The site on this 3-hydroxyacyl-[acyl-carrier-protein] dehydratase from Bacillota poses a mixed chemical problem. A binder has to cover nonpolar side chains, satisfy the backbone hydrogen-bonding groups of a strand edge, and accommodate the charged residues among them. All structures and outcomes here are computational predictions, with no experimental confirmation.

Target sequence: MGMENIDIKAILPHRYPFLLVDRIVEVKKNEYVKCLKNVSNNEPFFSGHFPEKSIFPGVLLIEALAQVTGIMYAYEPNEDTESLIGYLAGIKSMRFYRLITPGDQIILESTCKMTWDNIIEAEVTAYVGDELAAKGVIRVTKNDA

Starting minibinder, 66 residues: GVYKATRVLNVDEGWYMRFLLFLHEVQEYVQRREGYDKVKEVDVEIFYFIENGIPKARIEIRIEVD

The binder's first helix lays Trp15, Tyr16, Met17, Phe19, Leu20, Leu23 and His24 across a surface formed by the target's Phe18, Val59, Glu63, Tyr87 and Leu88. Its second strand runs beside target residues 91 to 93, with Val44 hydrogen-bonded to Ile91 through the backbone. Each candidate carries one or more replacements in the binder and is compared with the parent, the best design up to that point.

## Candidate 1: Leu20→Phe

Leu20→Phe, in the first helix, is predicted to be tolerated. Leucine packs against the target's Phe18, Val59 and Glu63, while phenylalanine keeps only Glu63, and binder Ile46 gains contact with target Leu88. The larger nonpolar group apparently fits without advantage, so the parent is unchanged.

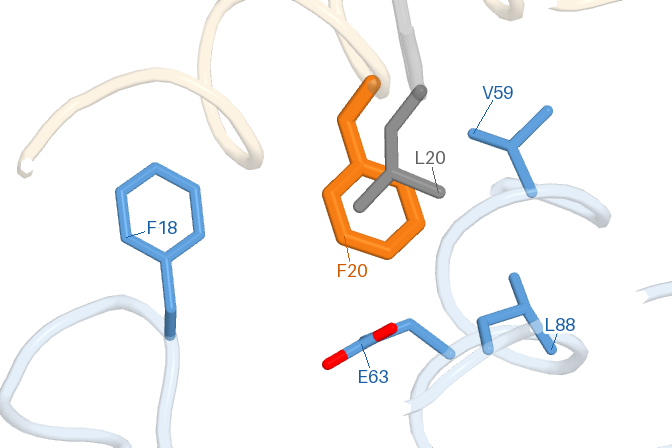
Leu20→Phe near target Phe18, Val59, Glu63 and Leu88, with the old side chain in gray, the new one in orange and target residues in blue. Each close-up shows one of several predicted models, with close polar atoms joined by dashes; the text goes by what most predictions agree on, which may be fewer bonds.

## Candidate 2: Val42→Ala

In the second strand, Val42→Ala is predicted to leave binding much as it is. Valine only grazes target residues 91 to 94, whereas alanine forms a backbone hydrogen bond with target Met94. Such pairing needs no large side chain, but it brings no net gain and alanine is not kept.

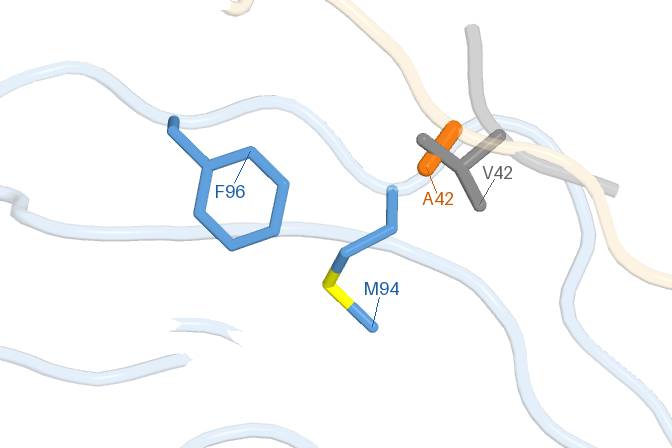
Val42→Ala beside target Met94 and Phe96.

## Candidate 3: Gln27→Pro

Gln27→Pro is also predicted to be tolerated. This helical glutamine lightly brushes the target's Val59, Ile62 and Phe96, and proline makes no lasting contact. Although proline usually strains a helix, new contacts from binder His24 and Glu28 to the target's His49 and Phe50 region may compensate. The parent stays.

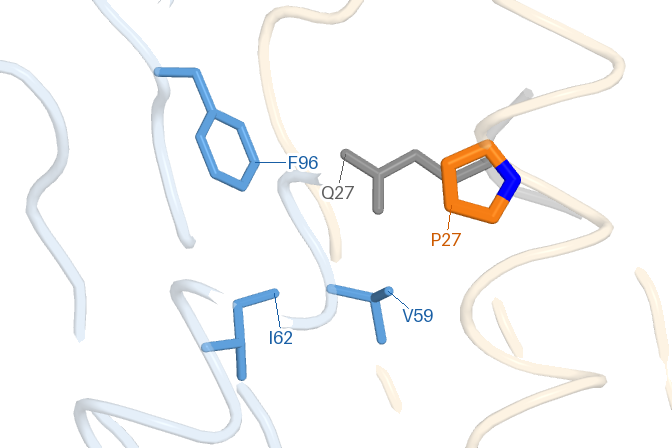
Gln27→Pro near target Val59, Ile62 and Phe96.

## Candidate 4: Val44→Phe

For Val44→Phe, no appreciable change in binding is predicted. The strand keeps its backbone bond and packing with target Ile91, and the ring also reaches target Leu88 and Gly90. Binder Leu20 loses target Val59, however, which may cancel the extra coverage. Valine remains.

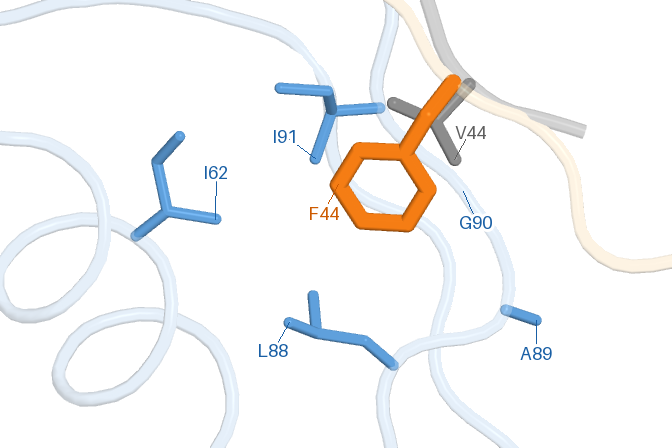
Val44→Phe among target Ile62, Leu88, Ala89, Gly90 and Ile91.

## Candidate 5: Tyr29→Glu

Tyr29→Glu is predicted to be advantageous. Neither residue at this helical position makes steady contact with the target, although binder Tyr36 now packs against target Leu99. The effect is presumably indirect, and the contacts do not establish its cause. This candidate becomes the parent.

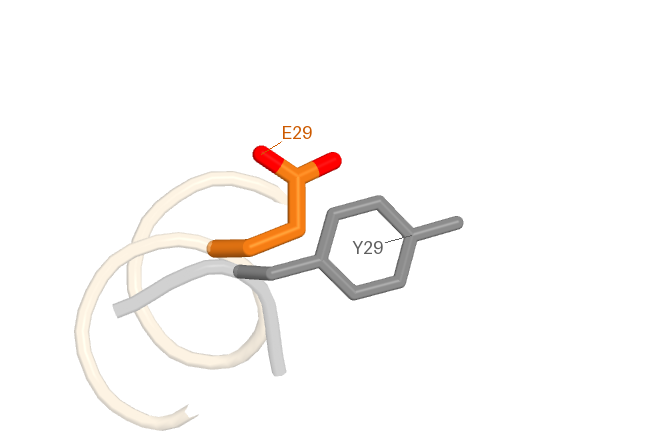
Tyr29→Glu, with no target residue close enough to be drawn.

## Candidate 6: Leu20→Arg

Leu20→Arg is predicted to diminish binding severely. Leucine sits against the target's Phe18, Val59 and Glu63, but with arginine the complex can no longer be modelled reliably. Since phenylalanine is tolerated here, the likely problem is burying a charge in a largely nonpolar patch, even with Glu63 nearby. Leucine is retained.

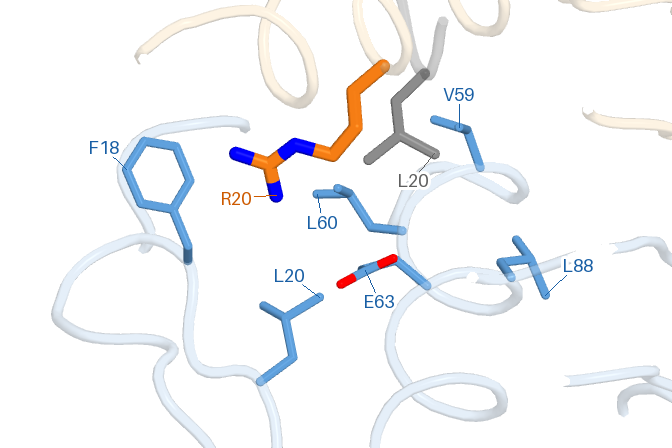
Binder Leu20→Arg amid the target's Phe18, Val59, Leu60, Glu63 and Leu88.

## Candidate 7: Lys40→Tyr

Lys40→Tyr, at the start of the second strand, is predicted to boost binding greatly. Lysine lies against target Arg95, bringing like charges together. Tyrosine instead packs on target Phe96 and hydrogen-bonds to it backbone to backbone.

Elsewhere, binder Asp66 forms a salt bridge with target Arg95, Val39 meets target Tyr97, and Gln27 bonds to the backbone of target Val59, while Glu41 loses its hydrogen bond to target Ser93. Relief of repulsion and longer strand pairing probably account for the gain. Tyr40 joins Glu29 in the new parent.

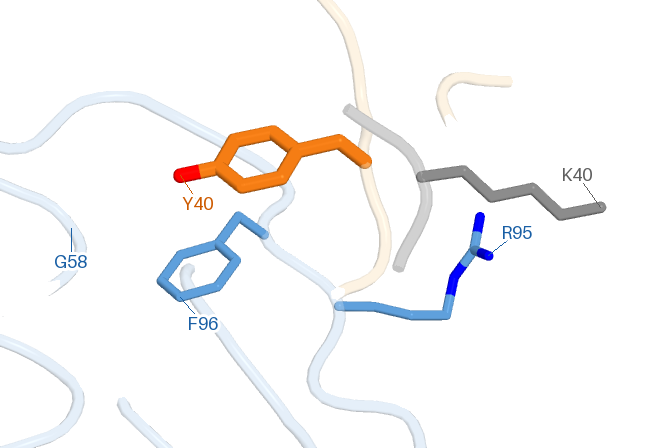
Lys40→Tyr near target Gly58, Arg95 and Phe96.

## Candidate 8: Gln27→Met

Gln27→Met is predicted to be tolerated. Glutamine's hydrogen bond to the backbone of target Val59 gives way to methionine packing against the target's Gly58, Val59, Ile62 and Phe96. A flexible nonpolar chain suits these neighbors, but binder Tyr40 loses its packing on Phe96. The exchange appears even, and the parent stands.

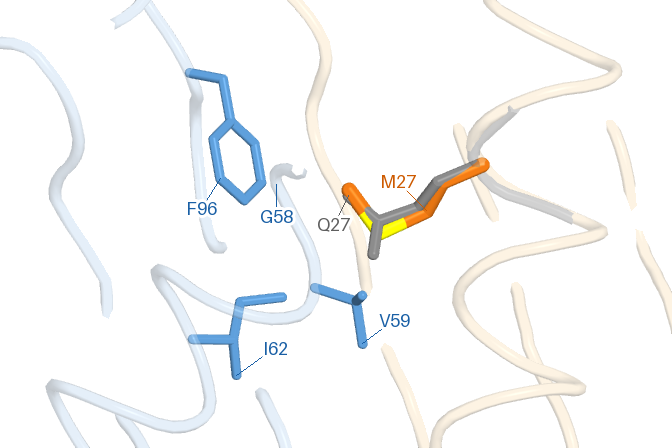
Gln27→Met against target Gly58, Val59, Ile62 and Phe96.

## Candidate 9: Glu28→Asp

Predicted binding is essentially unchanged by Glu28→Asp. The helical glutamate packs on and hydrogen-bonds to target His49, which the shorter aspartate scarcely reaches. Binder His24 picks up contact with His49, perhaps making up the difference. Aspartate is not carried forward.

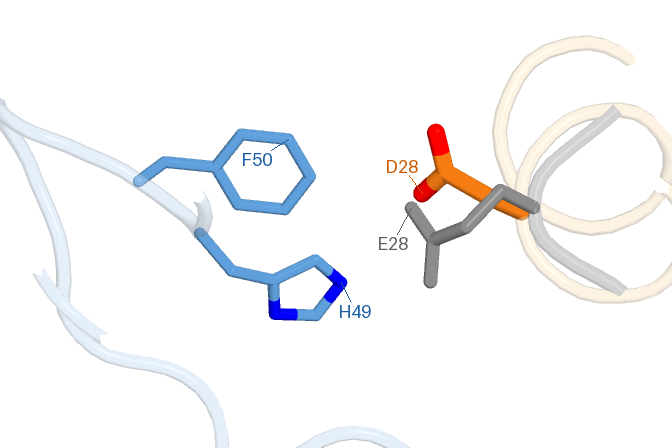
Glu28→Asp near target His49 and Phe50.

## Candidate 10: Tyr16→His + Val42→Ile + Asp66→Asn

Tyr16→His + Val42→Ile + Asp66→Asn is predicted to be highly damaging. In the helix, histidine keeps the hydrogen bond to target Glu63 and touches Phe18, but loses tyrosine's packing on target Tyr87 and Leu88 and its bond to the Leu88 backbone. Ile42 preserves strand pairing, while the neutral, terminal Asn66 gives up the salt bridge with target Arg95.

The shorter reach of histidine is a plausible cause, but no replacement is isolated. The parent is kept.

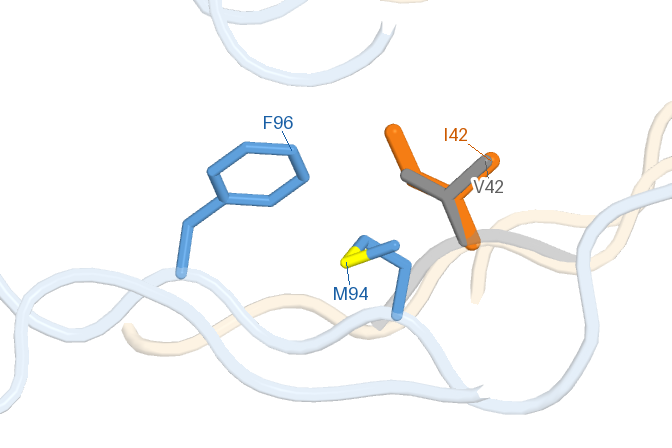
Val42→Ile beside target Met94 and Phe96.

## Candidate 11: Gln27→Met + Asp37→Gly + Glu60→Asp

Gln27→Met + Asp37→Gly + Glu60→Asp is predicted to boost binding. Met27 again trades a hydrogen bond for packing on the target's Gly58, Val59, Ile62 and Phe96. In the loop, Gly37 skims target Tyr97 and Leu99, where aspartate has no steady contact. Position 60, in the third strand, stays off the interface, and binder Tyr48 gains target Ala145.

Methionine alone makes little difference to the same parent, so the benefit seems to need at least one other replacement, possibly through glycine's flexibility. All three enter the new parent.

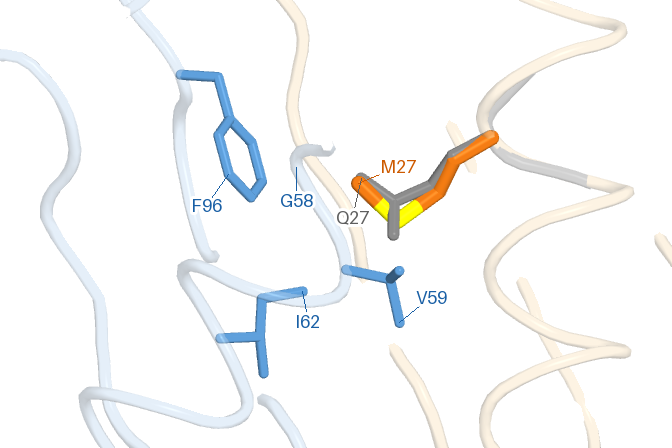
Gln27→Met with target Gly58, Val59, Ile62 and Phe96.

## Candidate 12: Asp66→Phe

At the binder's C-terminus, Asp66→Phe is predicted to be tolerated. The salt bridge with target Arg95 is replaced by packing against that residue, which binder Val39 also now touches. Arginine can accept an aromatic neighbor as well as an acidic one, which may explain the even result. The parent keeps aspartate.

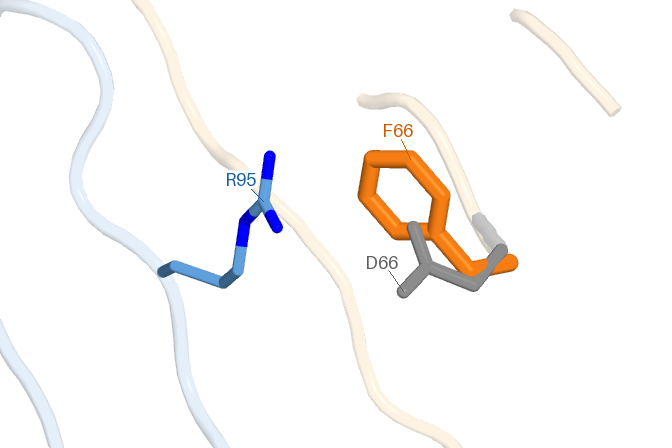
Asp66→Phe beside target Arg95.

## Candidate 13: Leu23→Lys + Glu41→Phe + Val44→Glu

A steep fall in binding is predicted for Leu23→Lys + Glu41→Phe + Val44→Glu, and no dependable bound arrangement emerges. In the parent, Leu23 covers target Val59, Val44 covers target Ile91, and Glu41 forms a salt bridge with target Arg95. The candidate puts charges at two nonpolar sites and removes a complementary charge. Any of these could contribute, and none is kept.

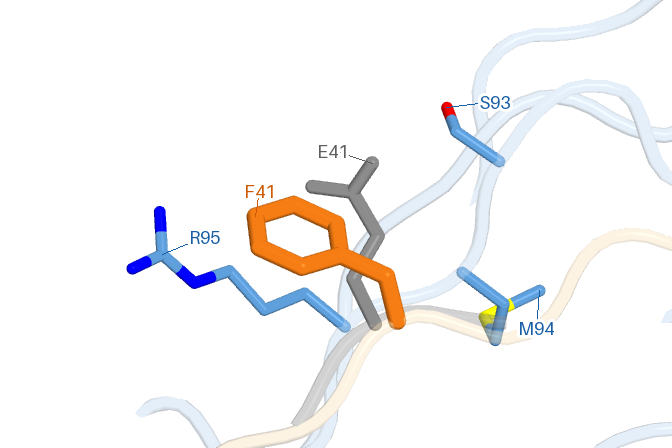
Glu41→Phe near target Ser93, Met94 and Arg95.

## Candidate 14: Tyr48→Trp

Tyr48→Trp is predicted to have little effect. Tyrosine, late in the second strand, rests on the target's terminal Ala145, while the bulkier tryptophan finds no steady partner. This peripheral contact seems to contribute little, and the parent is unchanged.

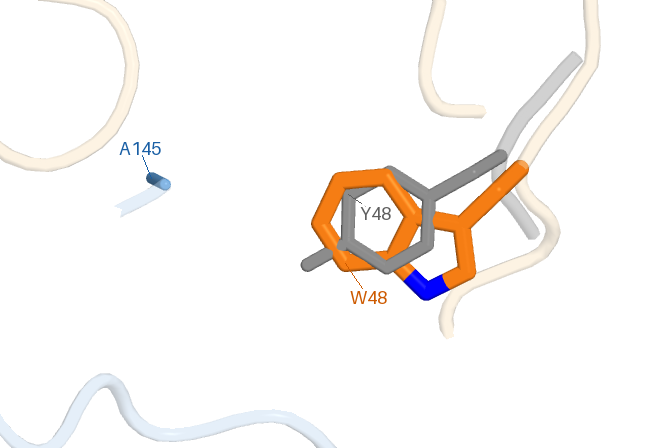
Tyr48→Trp near target Ala145.

## Candidate 15: Ile46→Lys

Ile46→Lys is predicted to be tolerated. Like isoleucine, lysine packs on target Ala89, and it adds a hydrogen bond to the backbone of target Leu88. Its hydrocarbon stem can probably preserve the packing while its charged tip finds a polar partner. With no net gain, isoleucine stays.

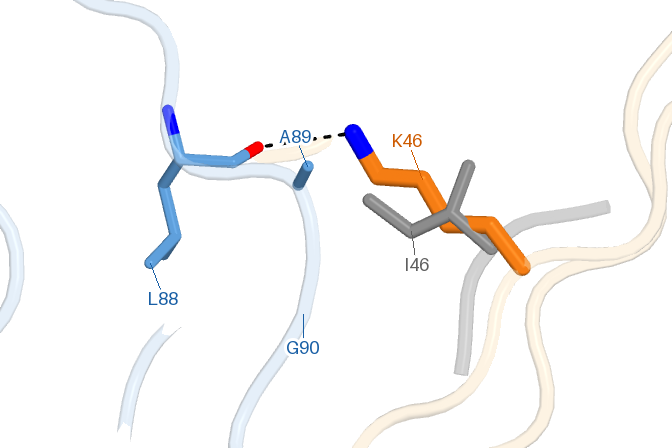
Ile46→Lys beside target Leu88, Ala89 and Gly90.

## Candidate 16: Lys4→Thr + Glu29→Phe + Tyr48→Asn

Together, Lys4→Thr + Glu29→Phe + Tyr48→Asn are predicted to be neutral. Position 4, in the first strand, and position 29 lack steady target contacts before and after, and Asn48 lets go of target Ala145. Restoring an aromatic residue at 29 carries no evident cost in this combination, which cautions against attributing the earlier gain to negative charge. The parent stands.

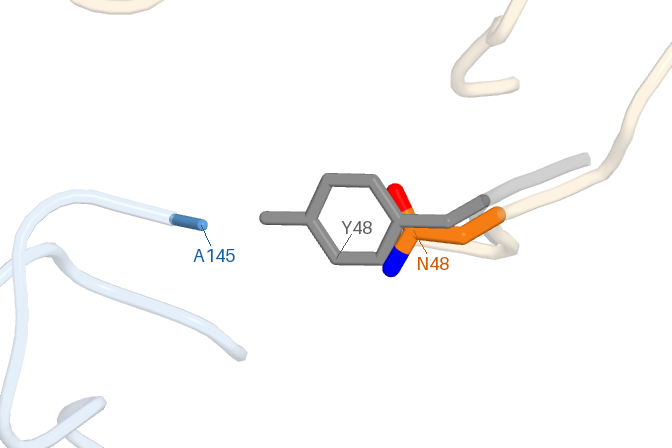
Tyr48→Asn near target Ala145.

## Candidate 17: Tyr48→Glu

With Tyr48→Glu, predicted binding again holds level. Glutamate loses the packing on target Ala145 and makes no lasting contact in its place. Aromatic, polar and acidic residues all appear acceptable at this edge of the interface. Tyrosine remains.

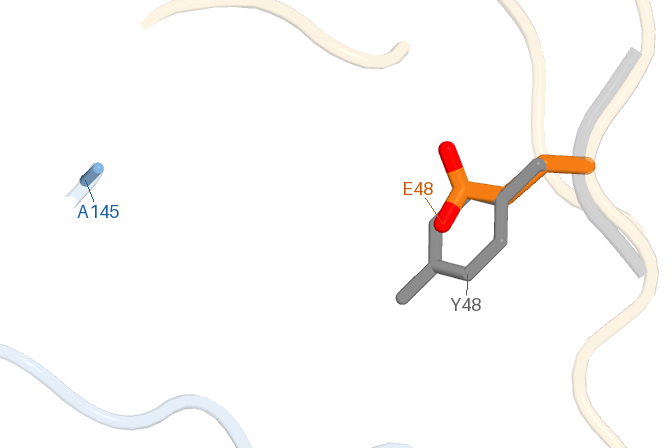
Tyr48→Glu near target Ala145.

## Candidate 18: Glu28→Asp + Val42→Glu + Asp66→Thr

Glu28→Asp + Val42→Glu + Asp66→Thr is predicted to diminish binding sharply. Asp28 loses the hydrogen bond to target His49, and Thr66 loses the salt bridge with target Arg95. Glu42 maintains backbone pairing but gives up valine's packing on target Phe96, and binder Tyr36 leaves target Phe50.

Asp28 and loss of the terminal salt bridge are each tolerated in earlier candidates, so suspicion falls on a carboxylate in the nonpolar surroundings of position 42. That replacement is not tested alone, however. The parent is retained.

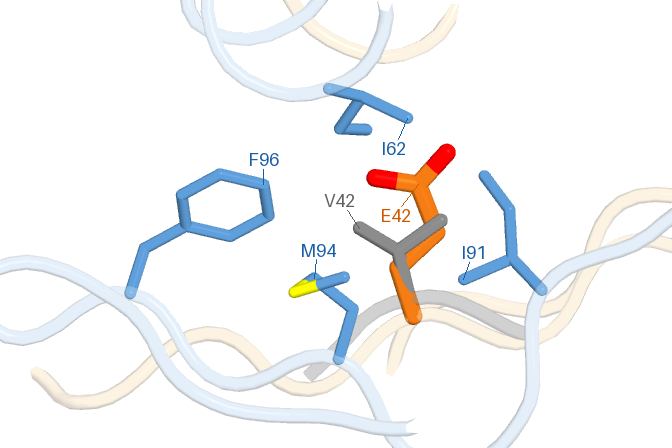
Val42→Glu among target Ile62, Ile91, Met94 and Phe96.

## Candidate 19: Leu23→Met

Leu23→Met is predicted to be tolerated. Methionine keeps leucine's contact with target Val59 and extends from the helix to target Leu88 and Ile91. Both side chains suit this nonpolar patch, but the added reach brings no clear benefit and leucine stays.

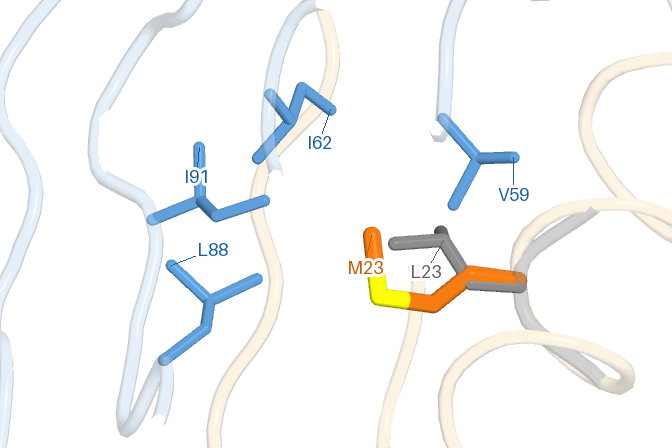
Leu23→Met among target Val59, Ile62, Leu88 and Ile91.

## The best design

Candidate 11 is the best overall, carrying Gln27→Met + Tyr29→Glu + Asp37→Gly + Lys40→Tyr + Glu60→Asp relative to the start. It is predicted to bind far better than the starting design, and its interface is modelled with confidence.

Final sequence: GVYKATRVLNVDEGWYMRFLLFLHEVMEEVQRREGYGKVYEVDVEIFYFIENGIPKARIDIRIEVD

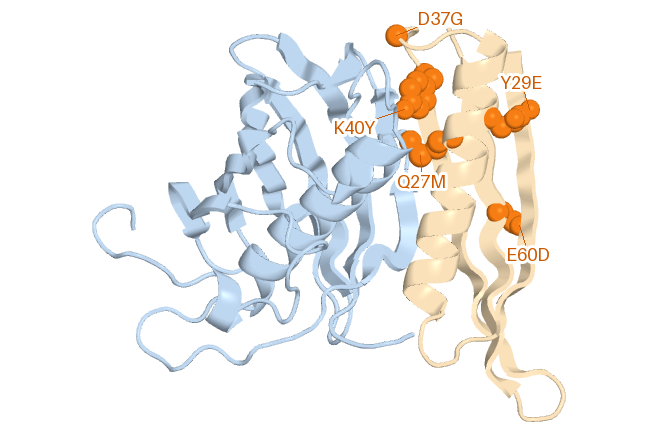
The final complex, with the target in pale blue, the binder in pale orange and side chains that differ from the start as orange spheres.

## What the target asks of a binder

The predictions favor a helix with nonpolar side chains at binder positions 20 and 23, over target Val59. Met27 extends this surface toward target Ile62 and Phe96, though it gives no gain alone. Binder Tyr16 bridges target Glu63 and the Leu88 backbone and is prudent to retain.

They also favor a strand paired through binder positions 40, 42 and 44 with target Phe96, Met94 and Ile91. Tyrosine in place of lysine at 40 gives the largest predicted gain from a single replacement, and nonpolar residues suit 42 and 44. Binder Glu41 and Asp66 complement target Arg95, although phenylalanine also serves at 66. Positions 46 and 48 are more permissive, and added contacts alone often bring no improvement.

The predictions argue most directly against arginine at binder position 20 and lysine at 40, beside target Arg95. Charges at 23, 42 and 44 also look risky, though that evidence comes only from combined replacements.